Interviewer: The target is a bacterial RidA family protein: MTIKRIGAVTTGAGGQGLPFCKATVAGDFVFVSGQIGMDVNGFLVEGGIVPQTRKTIENLIEILKEADCTLADVVKANVWLDDPRDFAAFNRVYAEYFGQYPPARACVRSEIMVDAKVEIDVVAYKINKE

The starting antibody Fv, numbered sequentially along each chain, is: VH: QVQLQESGPGLVKPSETLSLTCTVSGFSVTDYELHWVRQAPGKGLEWLGVILEFGAIKYNTPFTSRLTISVDTSKNQFSLKLSSVTAADTAVYYCARSERNAFDHWGQGTLVTVSS VL: EIVLTQSPDFQSVTPKEKVTITCRASQSIEYDLHWYQQKPDQSPKLLIKHVDELASGIPSRFSGSGSGTDFTLTINSLEAEDAATYYCQQSYKSPLTFGQGTKLEIK

The two are predicted to dock like this:
């Protein structure tokens, strides 16, 4: 069994590499690094929890696509919310994406290492067609 | 201890470039969003811009053509340059750190006077 | 640009009174509103973040409330050391903006 590593690390201020990848594939499982609502230019999207949740989940979709997975393949989601008052609005947007095939979920209040309102990681299970 | 300290010339001639450095201790310049804010004498606070942990920079709109923010990770410093200054740029200049989007630590401020 | 309008601009207050300062945003900023205190010749000091979360080391006589467009800073039982200028600041959208300030003086 070989562990596949997907994606270049994000470069920090000053051009330094970061010690994580976008995802790992181990057997039938895909482990996706925590995503925030960051655009391609390195800015968090503005307008509060709704656009940040949407962008966060869209970033997860792009990474899952590199592992030949969709949101329907997600079996676990972990959610960190900076402000518990955002839960209802967060959950409404989350349900637009995960409502048809809901994974197991943990959702907790926590400060995020960058100034994002939400961070999500996921585990996906590939149903292999040998 | 978290500390920020502004340094630079206190007097700048009109049309020249205002240059300030913020020296940071107790944390790394690469770990937090870092901002420049100024306050004209007797006036309110004006946000100038930010450098993010990932190196992205945003400037307040009136300053986009004149303002440069940069970081020197080896010295744990970040800097401000404001070109083509006028008397309207006379102010106390602050560097500040944000955490969870609030400015939780500020430098002591340095007065820069633009005068011939 | 999101404009924050504070009221009043100036207030002369008696010690031990309850003081309220308001901040009104030109559009909804949800809970992305912070309060600062600035004493003469000093840098600003964070009082309250995200509407109602008291910053470390700030006395419990300070509190905040509101959401959306209307926010209030309350000083319950004013002390002489609270004479200062108070600013609200939004972090909802760039450019980051401050209210024009409210100056409190002791009678």

All structures and binding effects here are computed, not measured.

The first mutant combines VH T30N and G55V. T30 rests against target A13, which G55 only grazes. How does the pair alter recognition?

Designer: Predicted recognition worsens sharply, and no reliable bound structure emerges. Valine may crowd the loop or resist a bend that glycine allows, but either change could be responsible.

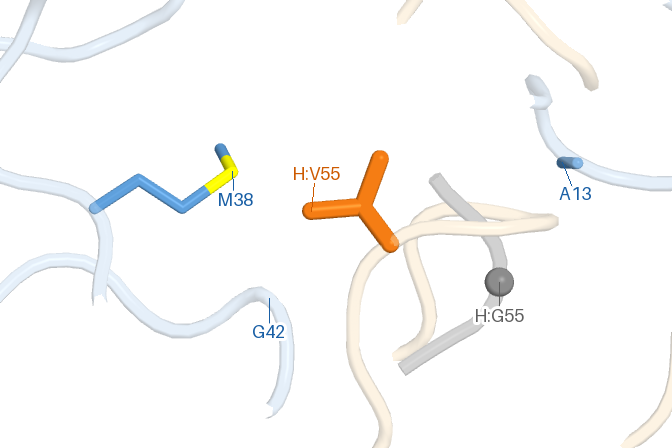
VH G55V is overlaid on the starting pose near target A13, M38 and G42, with the old side chain gray, the new one orange and target residues blue. Here and below, any dashes link polar atoms that lie close in one sampled model; the discussion ignores those that don't recur across predictions.

Interviewer: VH L52 lies against target F43. With L52D, how would the binder fare?

Designer: Likely far worse than the start, with no dependable pose predicted. Burying a negative charge beside an aromatic ring is probably costly, since aspartate must shed water without gaining a positive partner.

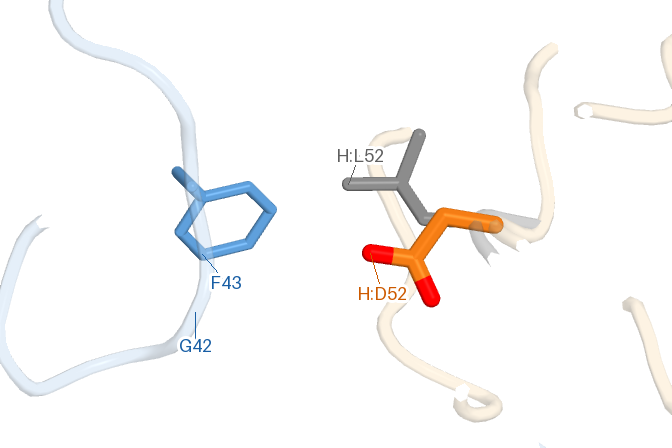
VH L52D is overlaid on the starting pose beside target G42 and F43.

Interviewer: VL D52 forms a salt bridge with target R85. How would D52I affect the interaction?

Designer: It is predicted to weaken it. Isoleucine still touches R85, but the salt bridge goes, as does the packing of VH R100 against target D82. Nonpolar contact seems a poor substitute for the charge pair.

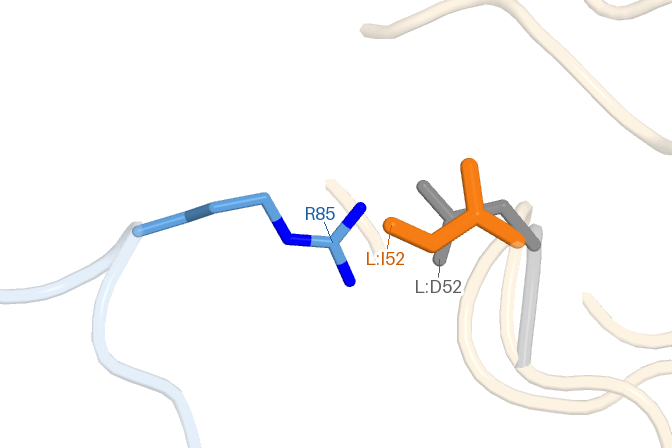
VL D52I is shown with target R85.

Interviewer: VH F54 nestles against target M38 and V114, while VH K58 touches target F43 and pairs with E46. With F54T and K58W, is binding tightened or loosened?

Designer: Greatly loosened, by the look of the prediction, which offers no trustworthy pose. Threonine may cover too little of the hydrophobic patch, and tryptophan cannot make a salt bridge, but their effects aren't separable here.

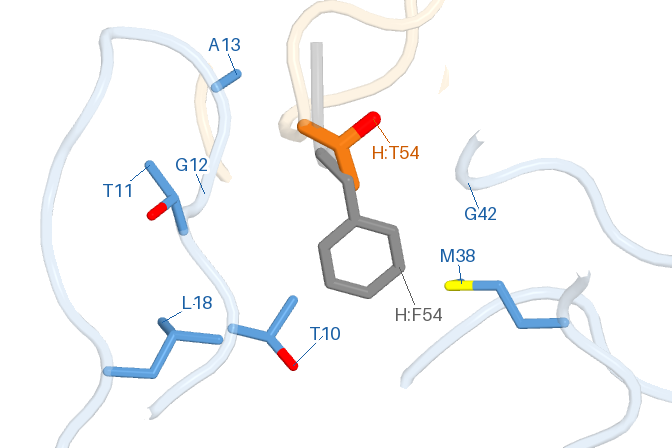
VH F54T is overlaid on the starting pose near target residues including A13, M38 and G42.

Interviewer: Judge VH K58A with R100K. K58 has those same contacts. R100 forms salt bridges with target D82 and E111, sits near the like-charged R109, and hydrogen-bonds through its backbone to target D115. Does binding drop?

Designer: Yes, predicted binding drops. VH K100 keeps both bridges and the backbone bond. VH A58 still touches target F43 but cannot pair with E46. Other losses include a hydrogen bond from VL S94 to target E46 and the bridge from VL E53 to target R109. A looser hold on E46 is a plausible cause, though neither change is isolated.

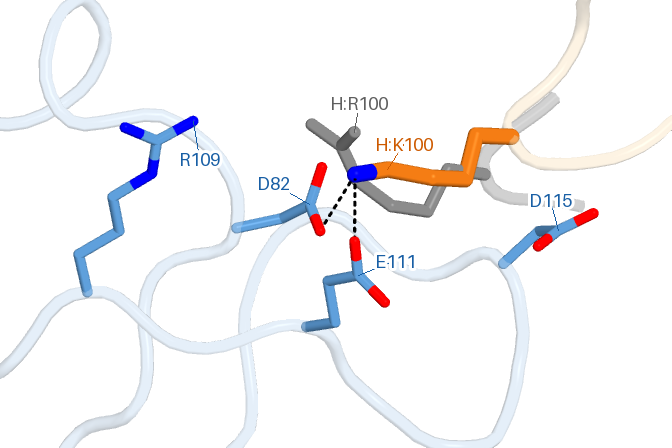
VH R100K is shown with target D82, R109, E111 and D115.

Interviewer: VL Y31 leans on target R85. How does Y31H alter recognition?

Designer: Predicted recognition is essentially unchanged, so the start remains the current lead. Histidine keeps the R85 contact and hydrogen-bonds to target D83 and D86. Those bonds may merely replace ones made with water.

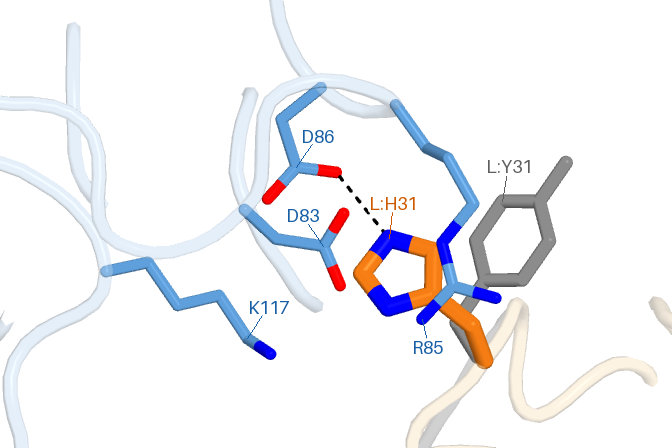
VL Y31H is shown with target D83, R85, D86 and K117.

Interviewer: VH E99 sits near another acid, target E111. Were the binder to carry E99H, how would it fare?

Designer: Likely better, according to the prediction, and this mutant becomes the current lead. Histidine only brushes target E111 and D115. VH R100 loses its bridge to E111, and VL K93 its packing against target E46, so the gain probably comes from relieving repulsion.

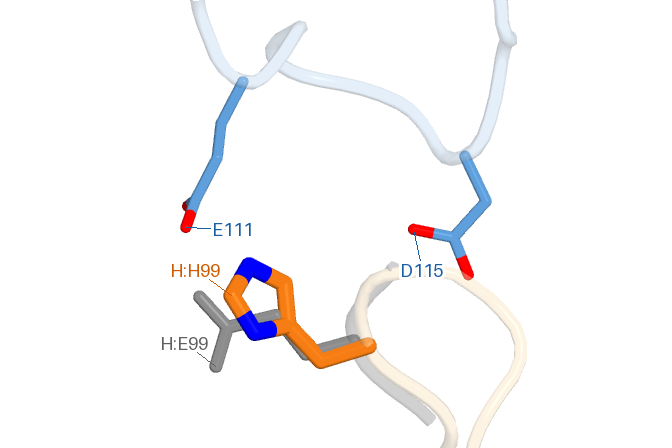
VH E99H is shown with target E111 and D115.

Interviewer: VH R100 now touches target D82 and E111, pairs with D82 and keeps its backbone bond to D115. How would R100L affect the interaction?

Designer: It is expected to weaken it. Leucine contacts target D82 and D115 and preserves the backbone bond, while VL Y31 gains contacts with target D83 and D86. These apparently don't make up for losing a positive charge among acids.

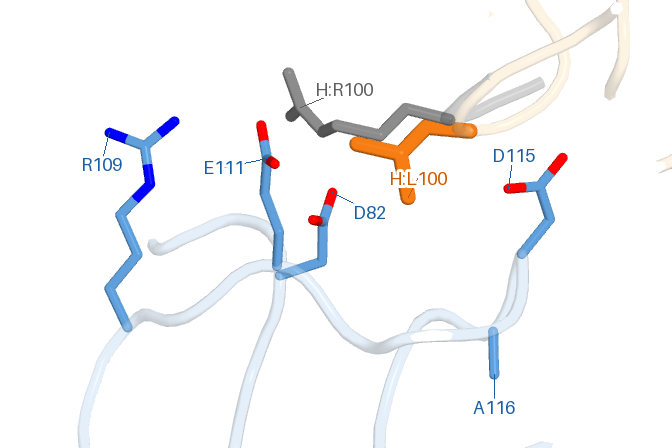
VH R100L is shown with target D82, R109, E111 and D115.

Interviewer: VL E53 makes a salt bridge with target R109. With E53R, is binding tightened or loosened?

Designer: Loosened, as modelled. Arginine pairs with target D83 instead, and VH R100 regains its bridge to target E111. However, the new charge lies near target R85, and that repulsion, along with the lost R109 pairing, may outweigh the gains.

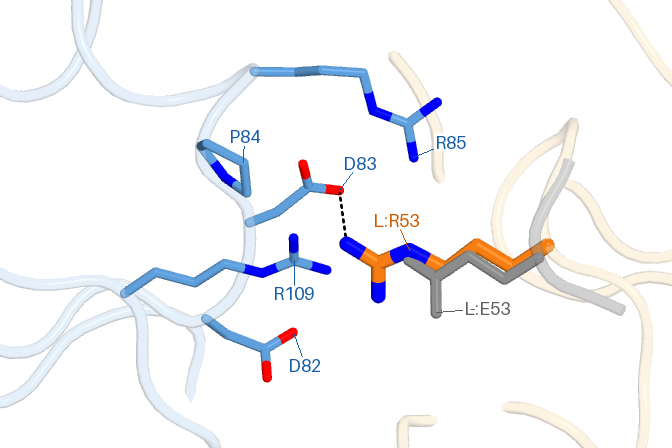
VL E53R is shown with target D83, R85 and R109.

Interviewer: VH H99 makes only glancing contact with target E111 and D115. Judge H99K: does binding drop?

Designer: No, predicted binding holds steady, and the current lead keeps histidine. Lysine scarcely reaches those acids either, which suggests that removing the negative charge here matters more than adding a positive one.

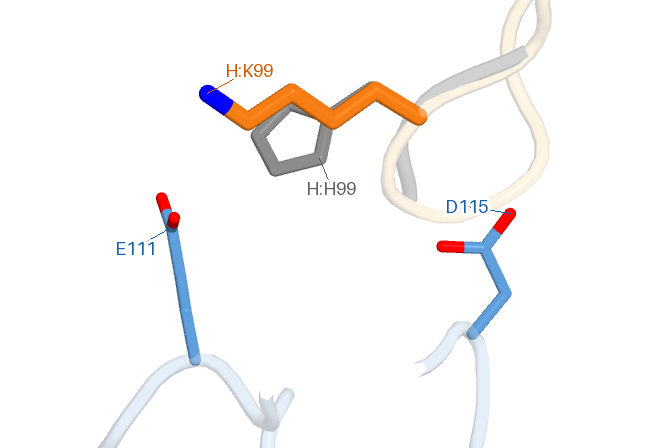
VH H99K is shown with target E111 and D115.

Interviewer: VH E33 lies close to the like-charged target D115. How does E33Y alter recognition?

Designer: Computed recognition stays about the same, so the change isn't kept. Tyrosine skims target M38, L44 and D115, and VH N101 gains a hydrogen bond to the D115 backbone. The contacts don't explain why removing this repulsion brings no benefit.

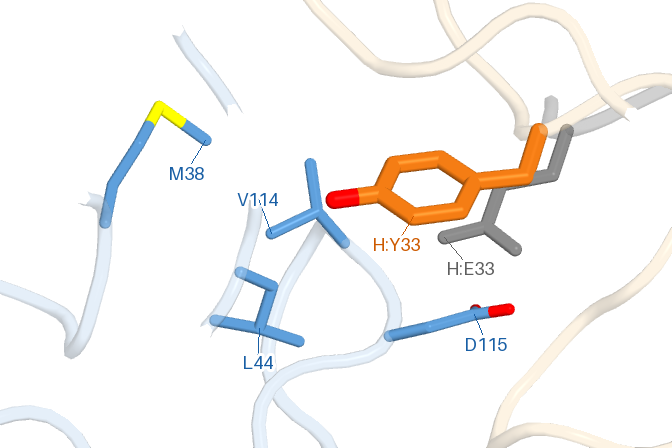
VH E33Y is shown with target M38, L44, V114 and D115.

Interviewer: VL D52 pairs with target R85, and VL S94 hydrogen-bonds to target E46 through both backbone and side chain. How would a mutant carrying D52W and S94N fare?

Designer: The prediction puts it below the current lead. Asparagine keeps both kinds of bond, while tryptophan lies against R85 without a salt bridge. VH T30 and E53 gain contacts with target A13, evidently not enough. The lost bridge is the likelier cause, echoing VL D52I, though S94N may contribute.

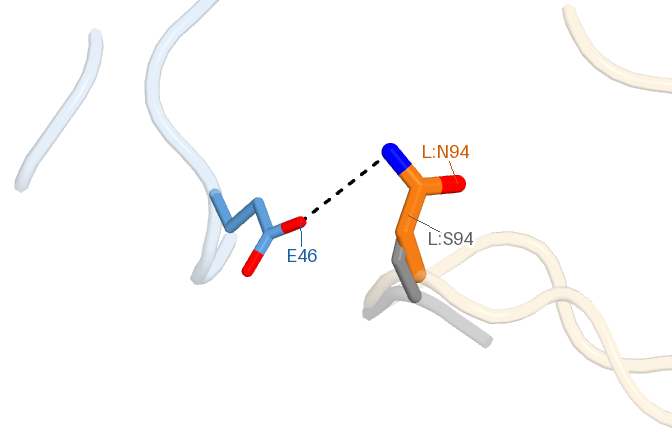
VL S94N is shown with target E46.

Interviewer: VH R100 bridges to target D82, while VL K93 now hardly reaches target E46 and G47. How would R100I with K93E affect the interaction?

Designer: It is predicted to weaken it severely, leaving no credible pose. One change removes a positive charge among acids, and the other could put a negative charge near target E46. Both may hurt.

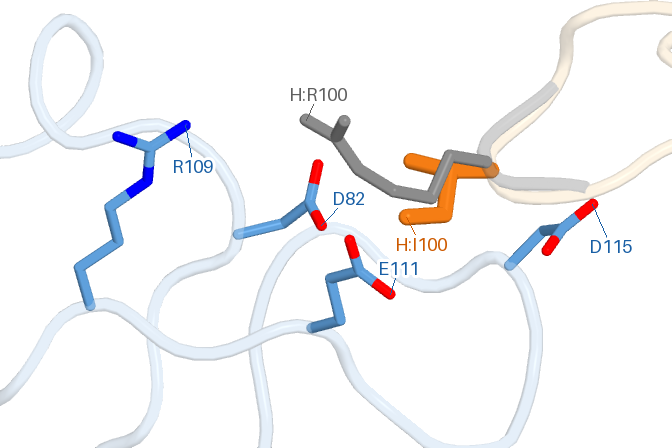
VH R100I is overlaid on the current lead's pose near target D82, R109, E111 and D115.

Interviewer: VH L52 rests on target F43, and VL V51 just grazes target R85. With VH L52N and VL V51A, is binding tightened or loosened?

Designer: Tightened, by the look of the prediction, and both changes join the current lead. Asparagine hydrogen-bonds to the backbone of target G42, while alanine still only grazes R85. VL Y31 also settles against target D83 and D86, hydrogen-bonding to the latter. A neutral amide may suit a site where aspartate's charge doesn't, and the smaller alanine may let neighbouring loops adjust. Neither can take sole credit.

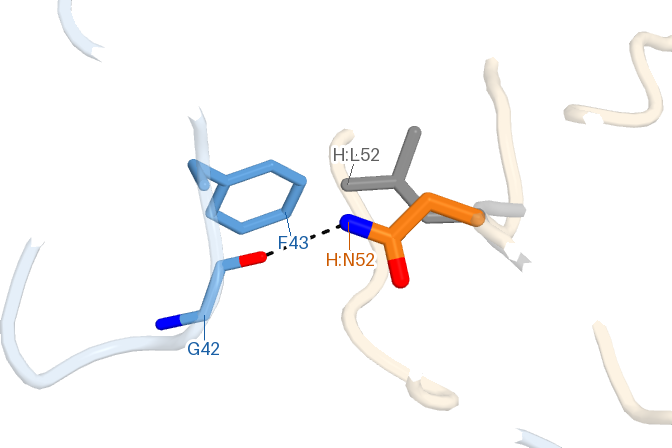
VH L52N is shown with target G42 and F43.

Interviewer: Which design ranks best overall?

Designer: The one carrying VH L52N, VH E99H and VL V51A, predicted to bind far better than the start: VH: QVQLQESGPGLVKPSETLSLTCTVSGFSVTDYELHWVRQAPGKGLEWLGVINEFGAIKYNTPFTSRLTISVDTSKNQFSLKLSSVTAADTAVYYCARSHRNAFDHWGQGTLVTVSS VL: EIVLTQSPDFQSVTPKEKVTITCRASQSIEYDLHWYQQKPDQSPKLLIKHADELASGIPSRFSGSGSGTDFTLTINSLEAEDAATYYCQQSYKSPLTFGQGTKLEIK

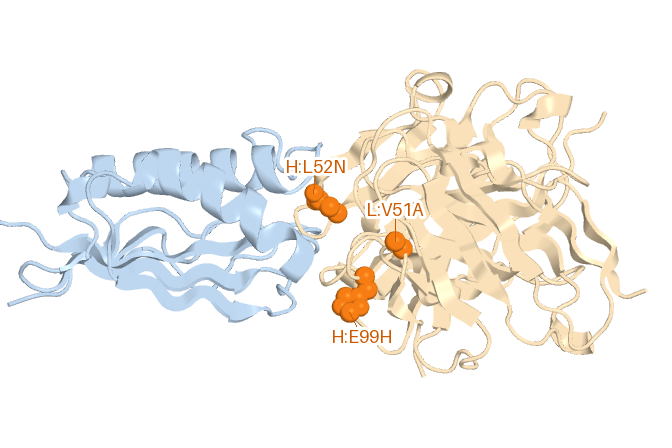
The whole final complex shows the target in pale blue and the binder in pale orange, with side chains that differ from the start as orange spheres.

Interviewer: What does this target want from a binder?

Designer: The predictions favor matching its charges locally: positive side chains at VH 58 and 100 for target E46 and D82, and acids at VL 32 and 52 for target K117 and R85. They also prefer glutamate to arginine at VL 53.

Around those pairs, the modelled interface uses aromatic VH F54 against target M38 and V114, and VL Y31 against target D83, R85 and D86. Hydrogen bonds link VH N52 to target G42, VH S98 to target D115, and VL Y92 and S94 to target G47 and E46, though their individual worth is uncertain.

The predictions disfavor acids at VH 52 and 99, and hydrophobic replacements at VL 52 or VH 100. Extra contacts alone don't reliably help, especially when they cost a well-placed salt bridge.